A minibinder for an Asp23 family protein

The starting design is a 64-residue minibinder that lays its first strand alongside a strand of the target and rests its helix against a neighbouring target helix. The target is a cell envelope-related Asp23 family protein from Pseudonocardiaceae, or possibly one domain of it. All structures and outcomes here come from a structure prediction model rather than measurement, and real binding may differ.

Target: MAPPARPTDHPPDRLSATADAVGAAVLGHPAVVRLDGGAFGTVATHLPGRRVVGVQLGGPGDTVTVSVVLALGAAIPEVGDQLRERVRAVAGPVPVDVHVNDVEPLPVESPPTEPVPVRAPPREPP

Starting binder: SRVIEITDTFTVKPKHPPKLAELYIKQGIEYYRKKYGDNIEITLDRVKYPDGTQIIKMIVKVYQ

Structure prediction before any mutation:
Amino acid sequence: MAPPARPTDHPPDRLSATADAVGAAVLGHPAVVRLDGGAFGTVATHLPGRRVVGVQLGGPGDTVTVSVVLALGAAIPEVGDQLRERVRAVAGPVPVDVHVNDVEPLPVESPPTEPVPVRAPPREPP
Amino acid sequence: SRVIEITDTFTVKPKHPPKLAELYIKQGIEYYRKKYGDNIEITLDRVKYPDGTQIIKMIVKVYQ
């Protein structure tokens, strides 16, 4: 259960713990390639010295927004519902907005772009 | 509990075929109608940017 957030990085920092837990829950979904800051880079939780990209917590009880890159071919509305369930399991019974900011093909065959040098997990796509 | 509102937002970028937007819209409409039946209202809000990016918000109201 996510505790109330504090405005600064405070032990125990409930904002930080909730943002990290939401991010982990979202990243655990097999169709999620990564979290992403949204079309304008604005979806994030800002913490001292860092930010959790792709997770925007509102005030208590307010909408949580998650922004993701999904695997191309994912059933976007079904995945969105599954992500909402995962987020509410961590953050409580709040509205959850899901942004799919990009899709990437899962290259079982030749991809349209080369693999990026970023260390993507070397897992077979579904 | 009287009305549930679901919002999905998706972005289609210039690197993607334009048909991708229509595909995802069709998928969403089919999914929510199958899941909730006919007692829903689906609204689309589309914004096109000069670089070819489209942001599409699907708002689904489920009436109980």

Binder Thr9 and Thr11 form the strand pairing, through backbone hydrogen bonds to target Val98 and Val100. In the following loop, binder Lys13, Lys15 and His16 gather around target Asp102. Along the binder helix, Tyr24 lies against target Ile76 and Val103, while Tyr31 and Lys35 reach target Asp81. Target Arg84 is held by binder Thr7, Asp8 and Tyr32, and off to one side binder Tyr49 and Ile55 touch target Phe40. Each trial makes one or two swaps in the binder and is compared with the reference, the best design so far.

1. The Leu20Met variant is predicted to bind the target better and becomes the reference. Leu20, in the binder helix, only grazes target Val103, and the more flexible methionine makes no lasting contact with the target at all. The contacts do not explain the gain.

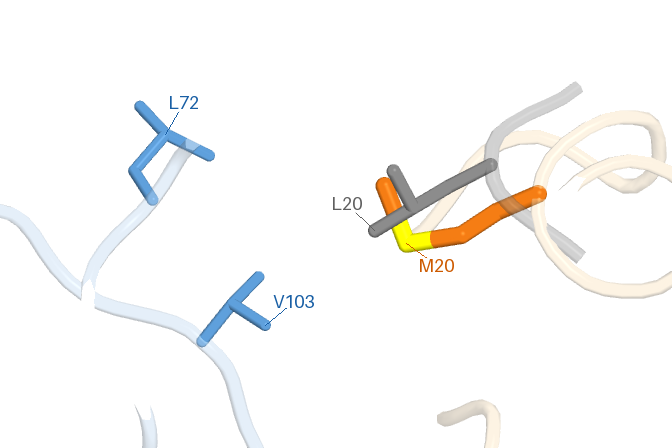
Leu20Met near target Leu72 and Val103, with the old side chain in gray, the new one in orange and target residues in blue. In every panel, a dashed line is a polar contact in that particular model; the text follows the consensus of the predictions, so the two can differ.

2. Lys13Arg leaves the modelled hold on the target about as it was, so Lys13 stays. Either side chain reaches from the loop to lie against target Asp102 and form a salt bridge with it. Arginine also hydrogen bonds to the backbone and side chain of target Asn101, with no evident benefit.

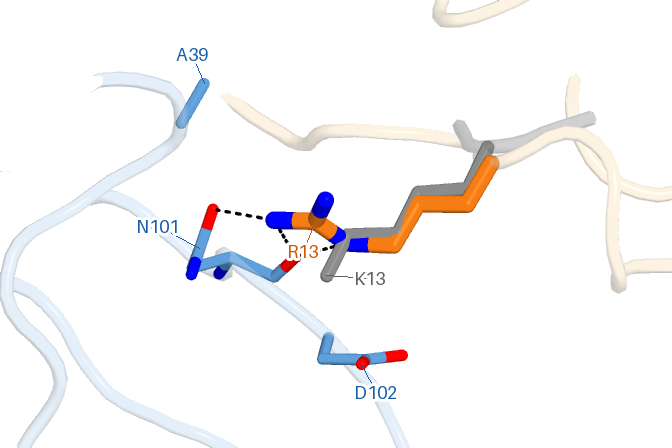
Lys13Arg with target Ala39, Asn101 and Asp102.

3. Predicted affinity for Thr9Asp with Tyr32Glu goes down, and the pair is dropped. Asp9 preserves the strand pairing and the contact with target His99. In the helix, Tyr32 had touched target Pro77 and hydrogen bonded to Arg84, whereas glutamate does neither and brings a negative charge close to target Asp81. Lost packing and repulsion are plausible causes, though the swaps are not tested separately.

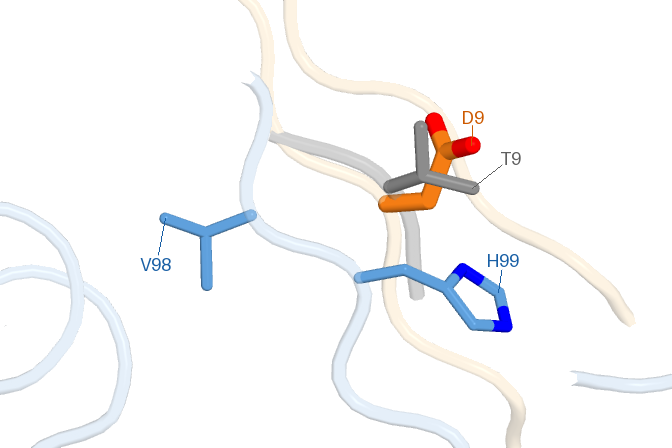
Thr9Asp beside target Val98 and His99.

4. For Tyr24Lys with Lys35Met, the computed binding outlook is strongly negative, and neither is kept. Lys24 still reaches target Ile76, but offers a charged chain where an aromatic ring covered a hydrophobic surface. Farther along the helix, Met35 gives up the salt bridge to target Asp81. Binder Gln27 also loses touch with target Pro77. Either swap could be responsible.

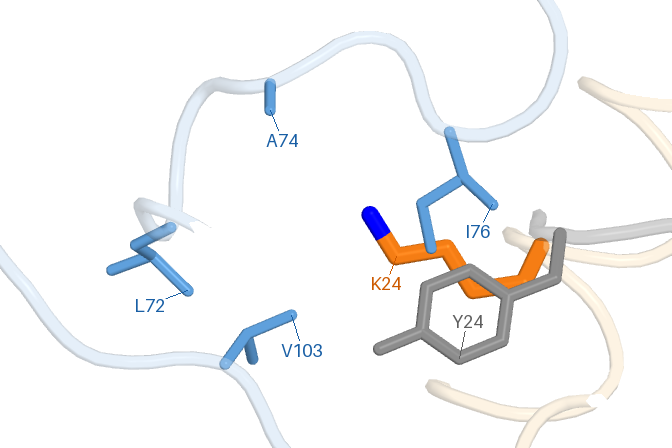
Tyr24Lys among target Leu72, Ala74, Ile76 and Val103.

5. The model suggests that Lys13Ala has little effect on recognition of the target, and the reference stands. Alanine loses both the packing and the salt bridge with target Asp102. That interaction appears dispensable, perhaps because binder Lys15 and His16 already engage the same carboxylate.

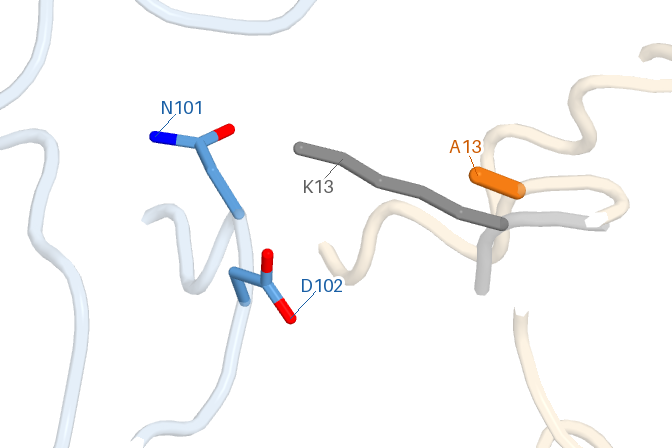
Lys13Ala beside target Asn101 and Asp102.

6. In the Tyr31Gln variant, predicted recognition is far poorer, so tyrosine stays. From the binder helix, Tyr31 spreads across target Pro77, Glu78 and Asp81 and hydrogen bonds to Asp81. Glutamine retains only the proline contact. This single swap pins the loss on position 31, where the site seems to need a broad ring with a hydrogen bonding group at its tip.

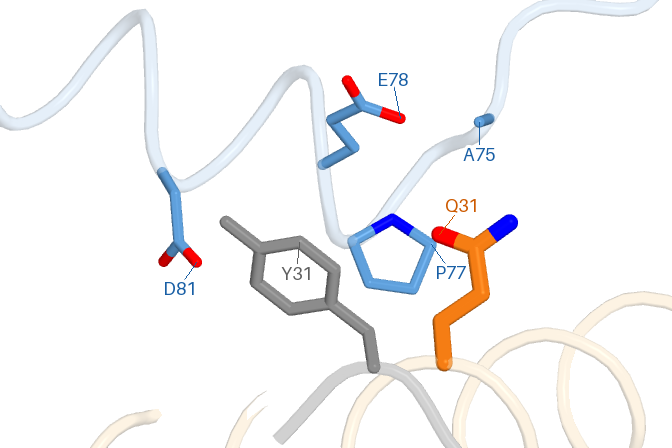
Tyr31Gln against target Ala75, Pro77, Glu78 and Asp81.

7. The variant with Ile6Arg and Phe10Gln is expected to bind much worse and is discarded. Both sit in the first strand. Arg6 still touches target Arg84, now like charge against like, although it gains a salt bridge to target Asp81. Gln10 keeps the contacts with target Ile76 and Val100 and adds a hydrogen bond to the Val100 backbone. Placing an amide against these hydrophobic residues may cost more than that bond returns, but the arginine could share the blame.

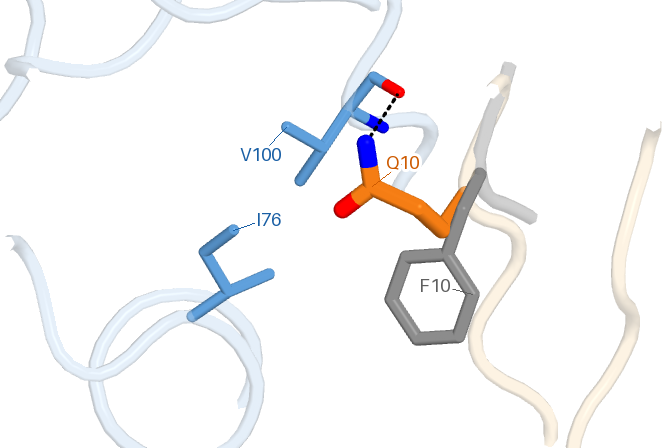
Phe10Gln with target Ile76 and Val100.

8. Phe10Leu with Tyr24Phe leaves the predicted hold tighter, and both enter the reference. Leu10 covers target Ile76 and Val100 as phenylalanine did, while Phe24 touches target Pro77 as well as Ile76. Elsewhere, binder Thr7 gains a backbone hydrogen bond with target Arg84, His16 settles against target Asp102, and Lys35 adds a salt bridge to target Glu85. Wholly nonpolar side chains probably suit the patch around Ile76, though neither swap can be credited alone.

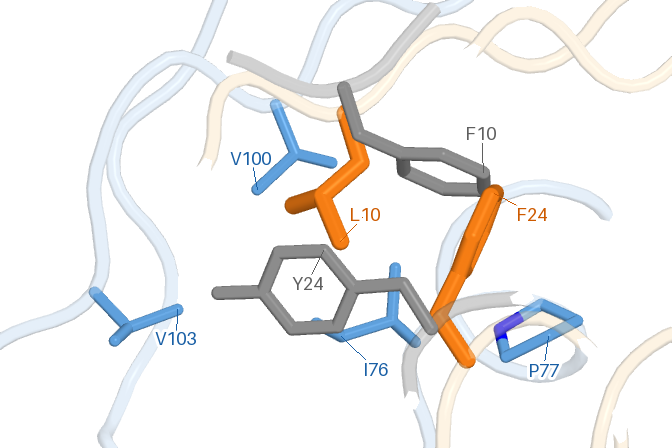
Tyr24Phe and Phe10Leu around target Ile76, Pro77, Val100 and Val103.

9. Predicted affinity for Met20Leu with Tyr49Phe goes up, and both are carried forward. Met20, which in the reference now rests on target Val103, reverts to a leucine that just brushes target Ile76 and Val103. In the second strand, Tyr49 had only a glancing contact with target Phe40, and Phe49 has no stable one. These contacts do not account for the improvement. Since methionine was preferred in trial 1, either Phe49 supplies the gain or the changed surroundings now favor leucine.

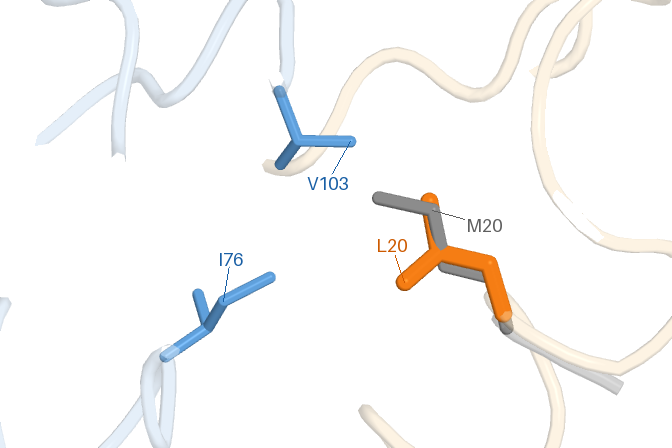
Met20Leu near target Ile76 and Val103.

10. For Thr7Ile with His16Asn, the modelled binding outlook is neutral, and the reference is unchanged. Ile7 keeps its backbone pairing with target Val98 but loses the hydrogen bond with Arg84. In the loop, Asn16 still hydrogen bonds to target Asp102, while giving up histidine's packing on Asp102 and Val103 and its bond to the Val103 backbone. The smaller polar residue may preserve what matters here.

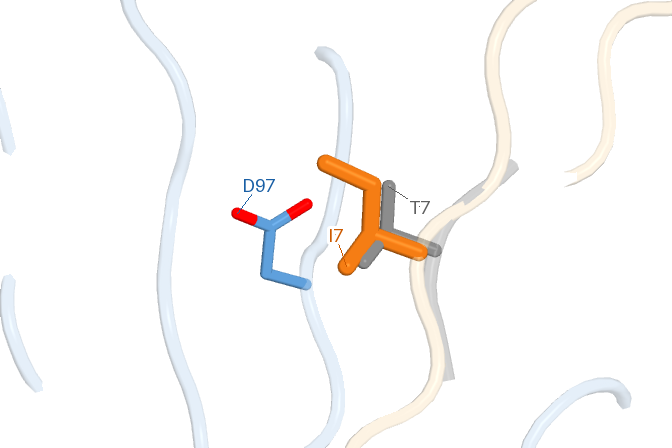
Thr7Ile beside target Asp97.

11. The model suggests that Gly28Met with Tyr31Asn severely hinders recognition, and the pair is rejected. The variant cannot be placed reliably on the target, so its contacts are unknown. In the reference helix, Gly28 lies just within reach of target Pro77, and Tyr31 covers target Glu78 and Asp81. Losing the ring was already costly in trial 6. Methionine might also crowd the proline, but that is conjecture.

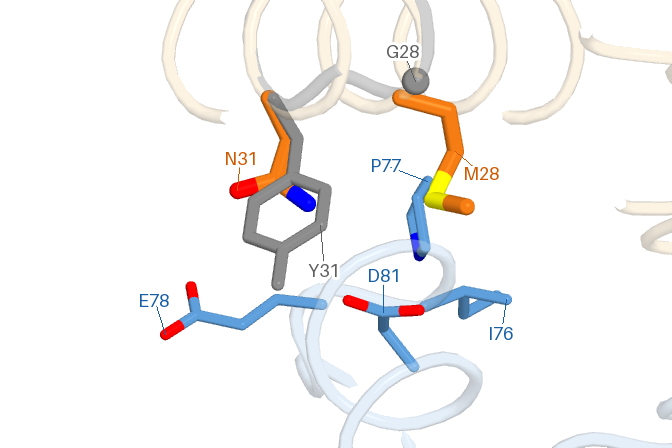
Tyr31Asn and Gly28Met, laid onto the earlier design's pose, with target Ile76, Pro77, Glu78 and Asp81.

12. With Thr7Ile alone, predicted recognition is intact but no better, so Thr7 stays. Again the hydrogen bond with target Arg84 goes and the pairing with Val98 survives. Threonine and isoleucine are both beta-branched and comfortable in strands, which may be all this position asks.

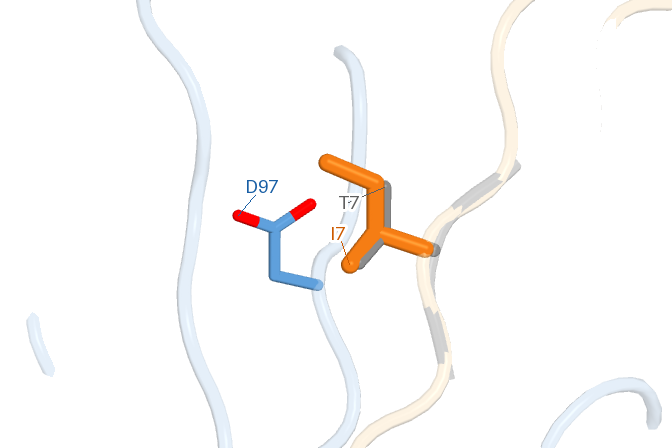
Thr7Ile and the nearby target Asp97.

13. The variant with Ile6Trp and Lys13Arg shows no real gain or loss in computed binding and is not adopted. Tryptophan lies against target Arg84, which Ile6 hardly reached, and a backbone hydrogen bond of binder Thr7 shifts from target Arg84 to Asp97. Arg13 keeps the salt bridge to target Asp102 and adds a bond to the Asn101 side chain. As in trial 2, new contacts need not mean a better design.

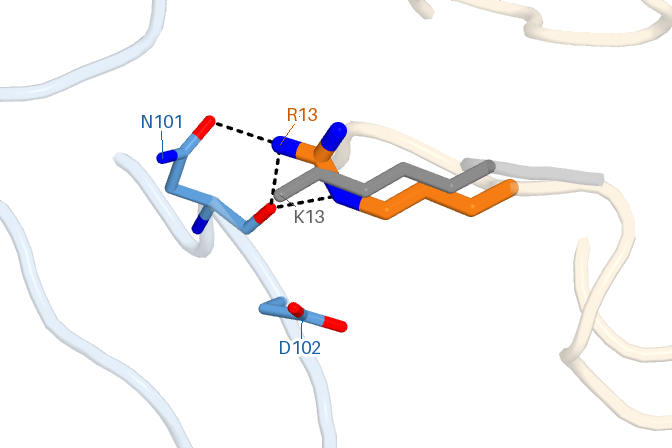
Lys13Arg with target Asn101 and Asp102.

14. Gln27Leu leaves the predicted hold looser, and glutamine is retained. Gln27, in the helix, spans target Ala75 and Pro77, whereas leucine touches only the proline. Binder Thr11 also loses its hydrogen bond to target Asn101, and Lys35 its salt bridge to target Glu85. The shorter, branched side chain may alter how the binder seats, and extra hydrophobicity does not make up for the losses.

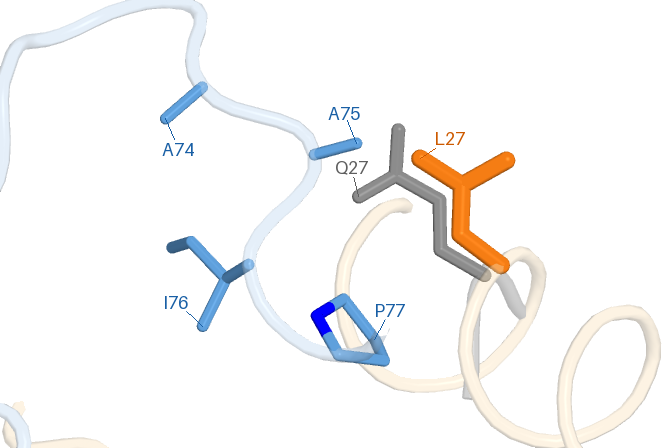
Gln27Leu against target Ala74, Ala75, Ile76 and Pro77.

15. Predicted affinity for Val12Ser with Lys13Ser falls sharply, and both are dropped. Position 12, at the end of the first strand, has no persistent target contact in either form, and Ser13 loses lysine's contacts with target Asn101 and Asp102. Farther away, binder Leu10 comes off target Ile76, Phe24 comes off target Pro77, and His16 loses its bond to the target Val103 backbone. Because alanine was tolerated at position 13, suspicion falls on losing Val12, which may brace the binder's own fold, though that swap is never tested alone.

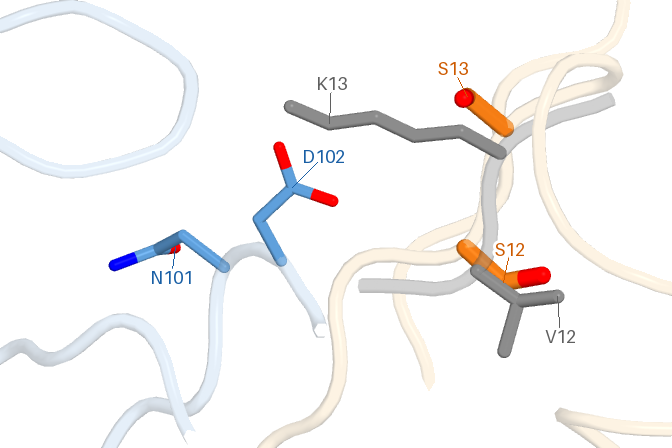
Lys13Ser and Val12Ser near target Asn101 and Asp102.

16. For Arg2Asn with Thr7Ile, the expected binding outlook is neutral, and the reference stands. Position 2, in the N-terminal loop, makes no sustained target contact with either side chain. Ile7 again keeps the pairing with target Val98 and loses the bond with Arg84, this time also leaning on target Asp97 to no apparent advantage.

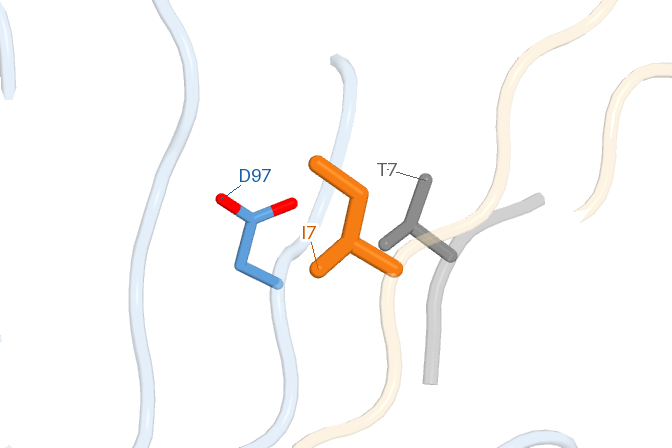
Thr7Ile next to target Asp97.

The best design is the one from trial 9, predicted to bind far better than the start and with a confidently modelled interface. It carries Phe10Leu, Tyr24Phe and Tyr49Phe, position 20 having returned to leucine.

Final binder: SRVIEITDTLTVKPKHPPKLAELFIKQGIEYYRKKYGDNIEITLDRVKFPDGTQIIKMIVKVYQ

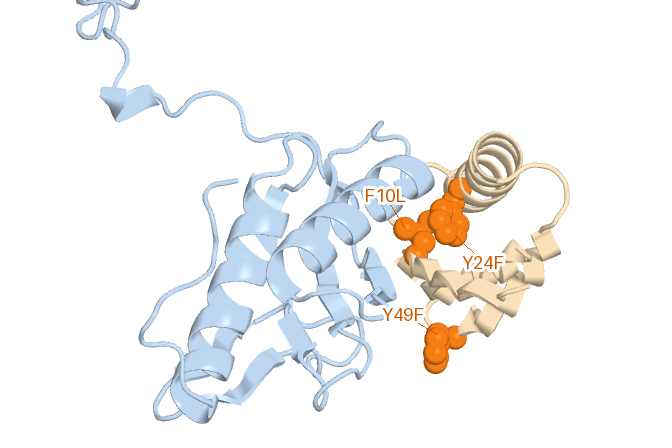
The whole final complex, with the target in pale blue, the binder in pale orange and side chains that differ from the start as orange spheres.

The predictions favor a binder that pairs a strand with target Val98 and Val100, through the backbone of positions 7, 9 and 11, and covers the adjacent hydrophobic patch at target Ile76, Pro77 and Val100. Leucine at binder position 10 with phenylalanine at 24 is the best combination tried there. On the binder helix, the clearest preferences are tyrosine at 31, lying across target Glu78 and Asp81, and glutamine over leucine at 27. Binder Tyr32, bonded to target Arg84, and Lys35, paired with target Asp81 and Glu85, also look worth keeping, as do binder Val12 and Phe49, although the evidence for these four comes only from paired swaps.

The modelled results argue against polar or charged side chains at binder positions 10 and 24, an acid beside target Asp81, and trading the ring at position 31 for an amide. They also warn against treating a residue as expendable because it does not touch the target. There is more freedom at binder positions 2, 7 and 13, and asparagine appears acceptable at 16, but extra hydrogen bonds from position 13 to target Asn101 bring no predicted gain.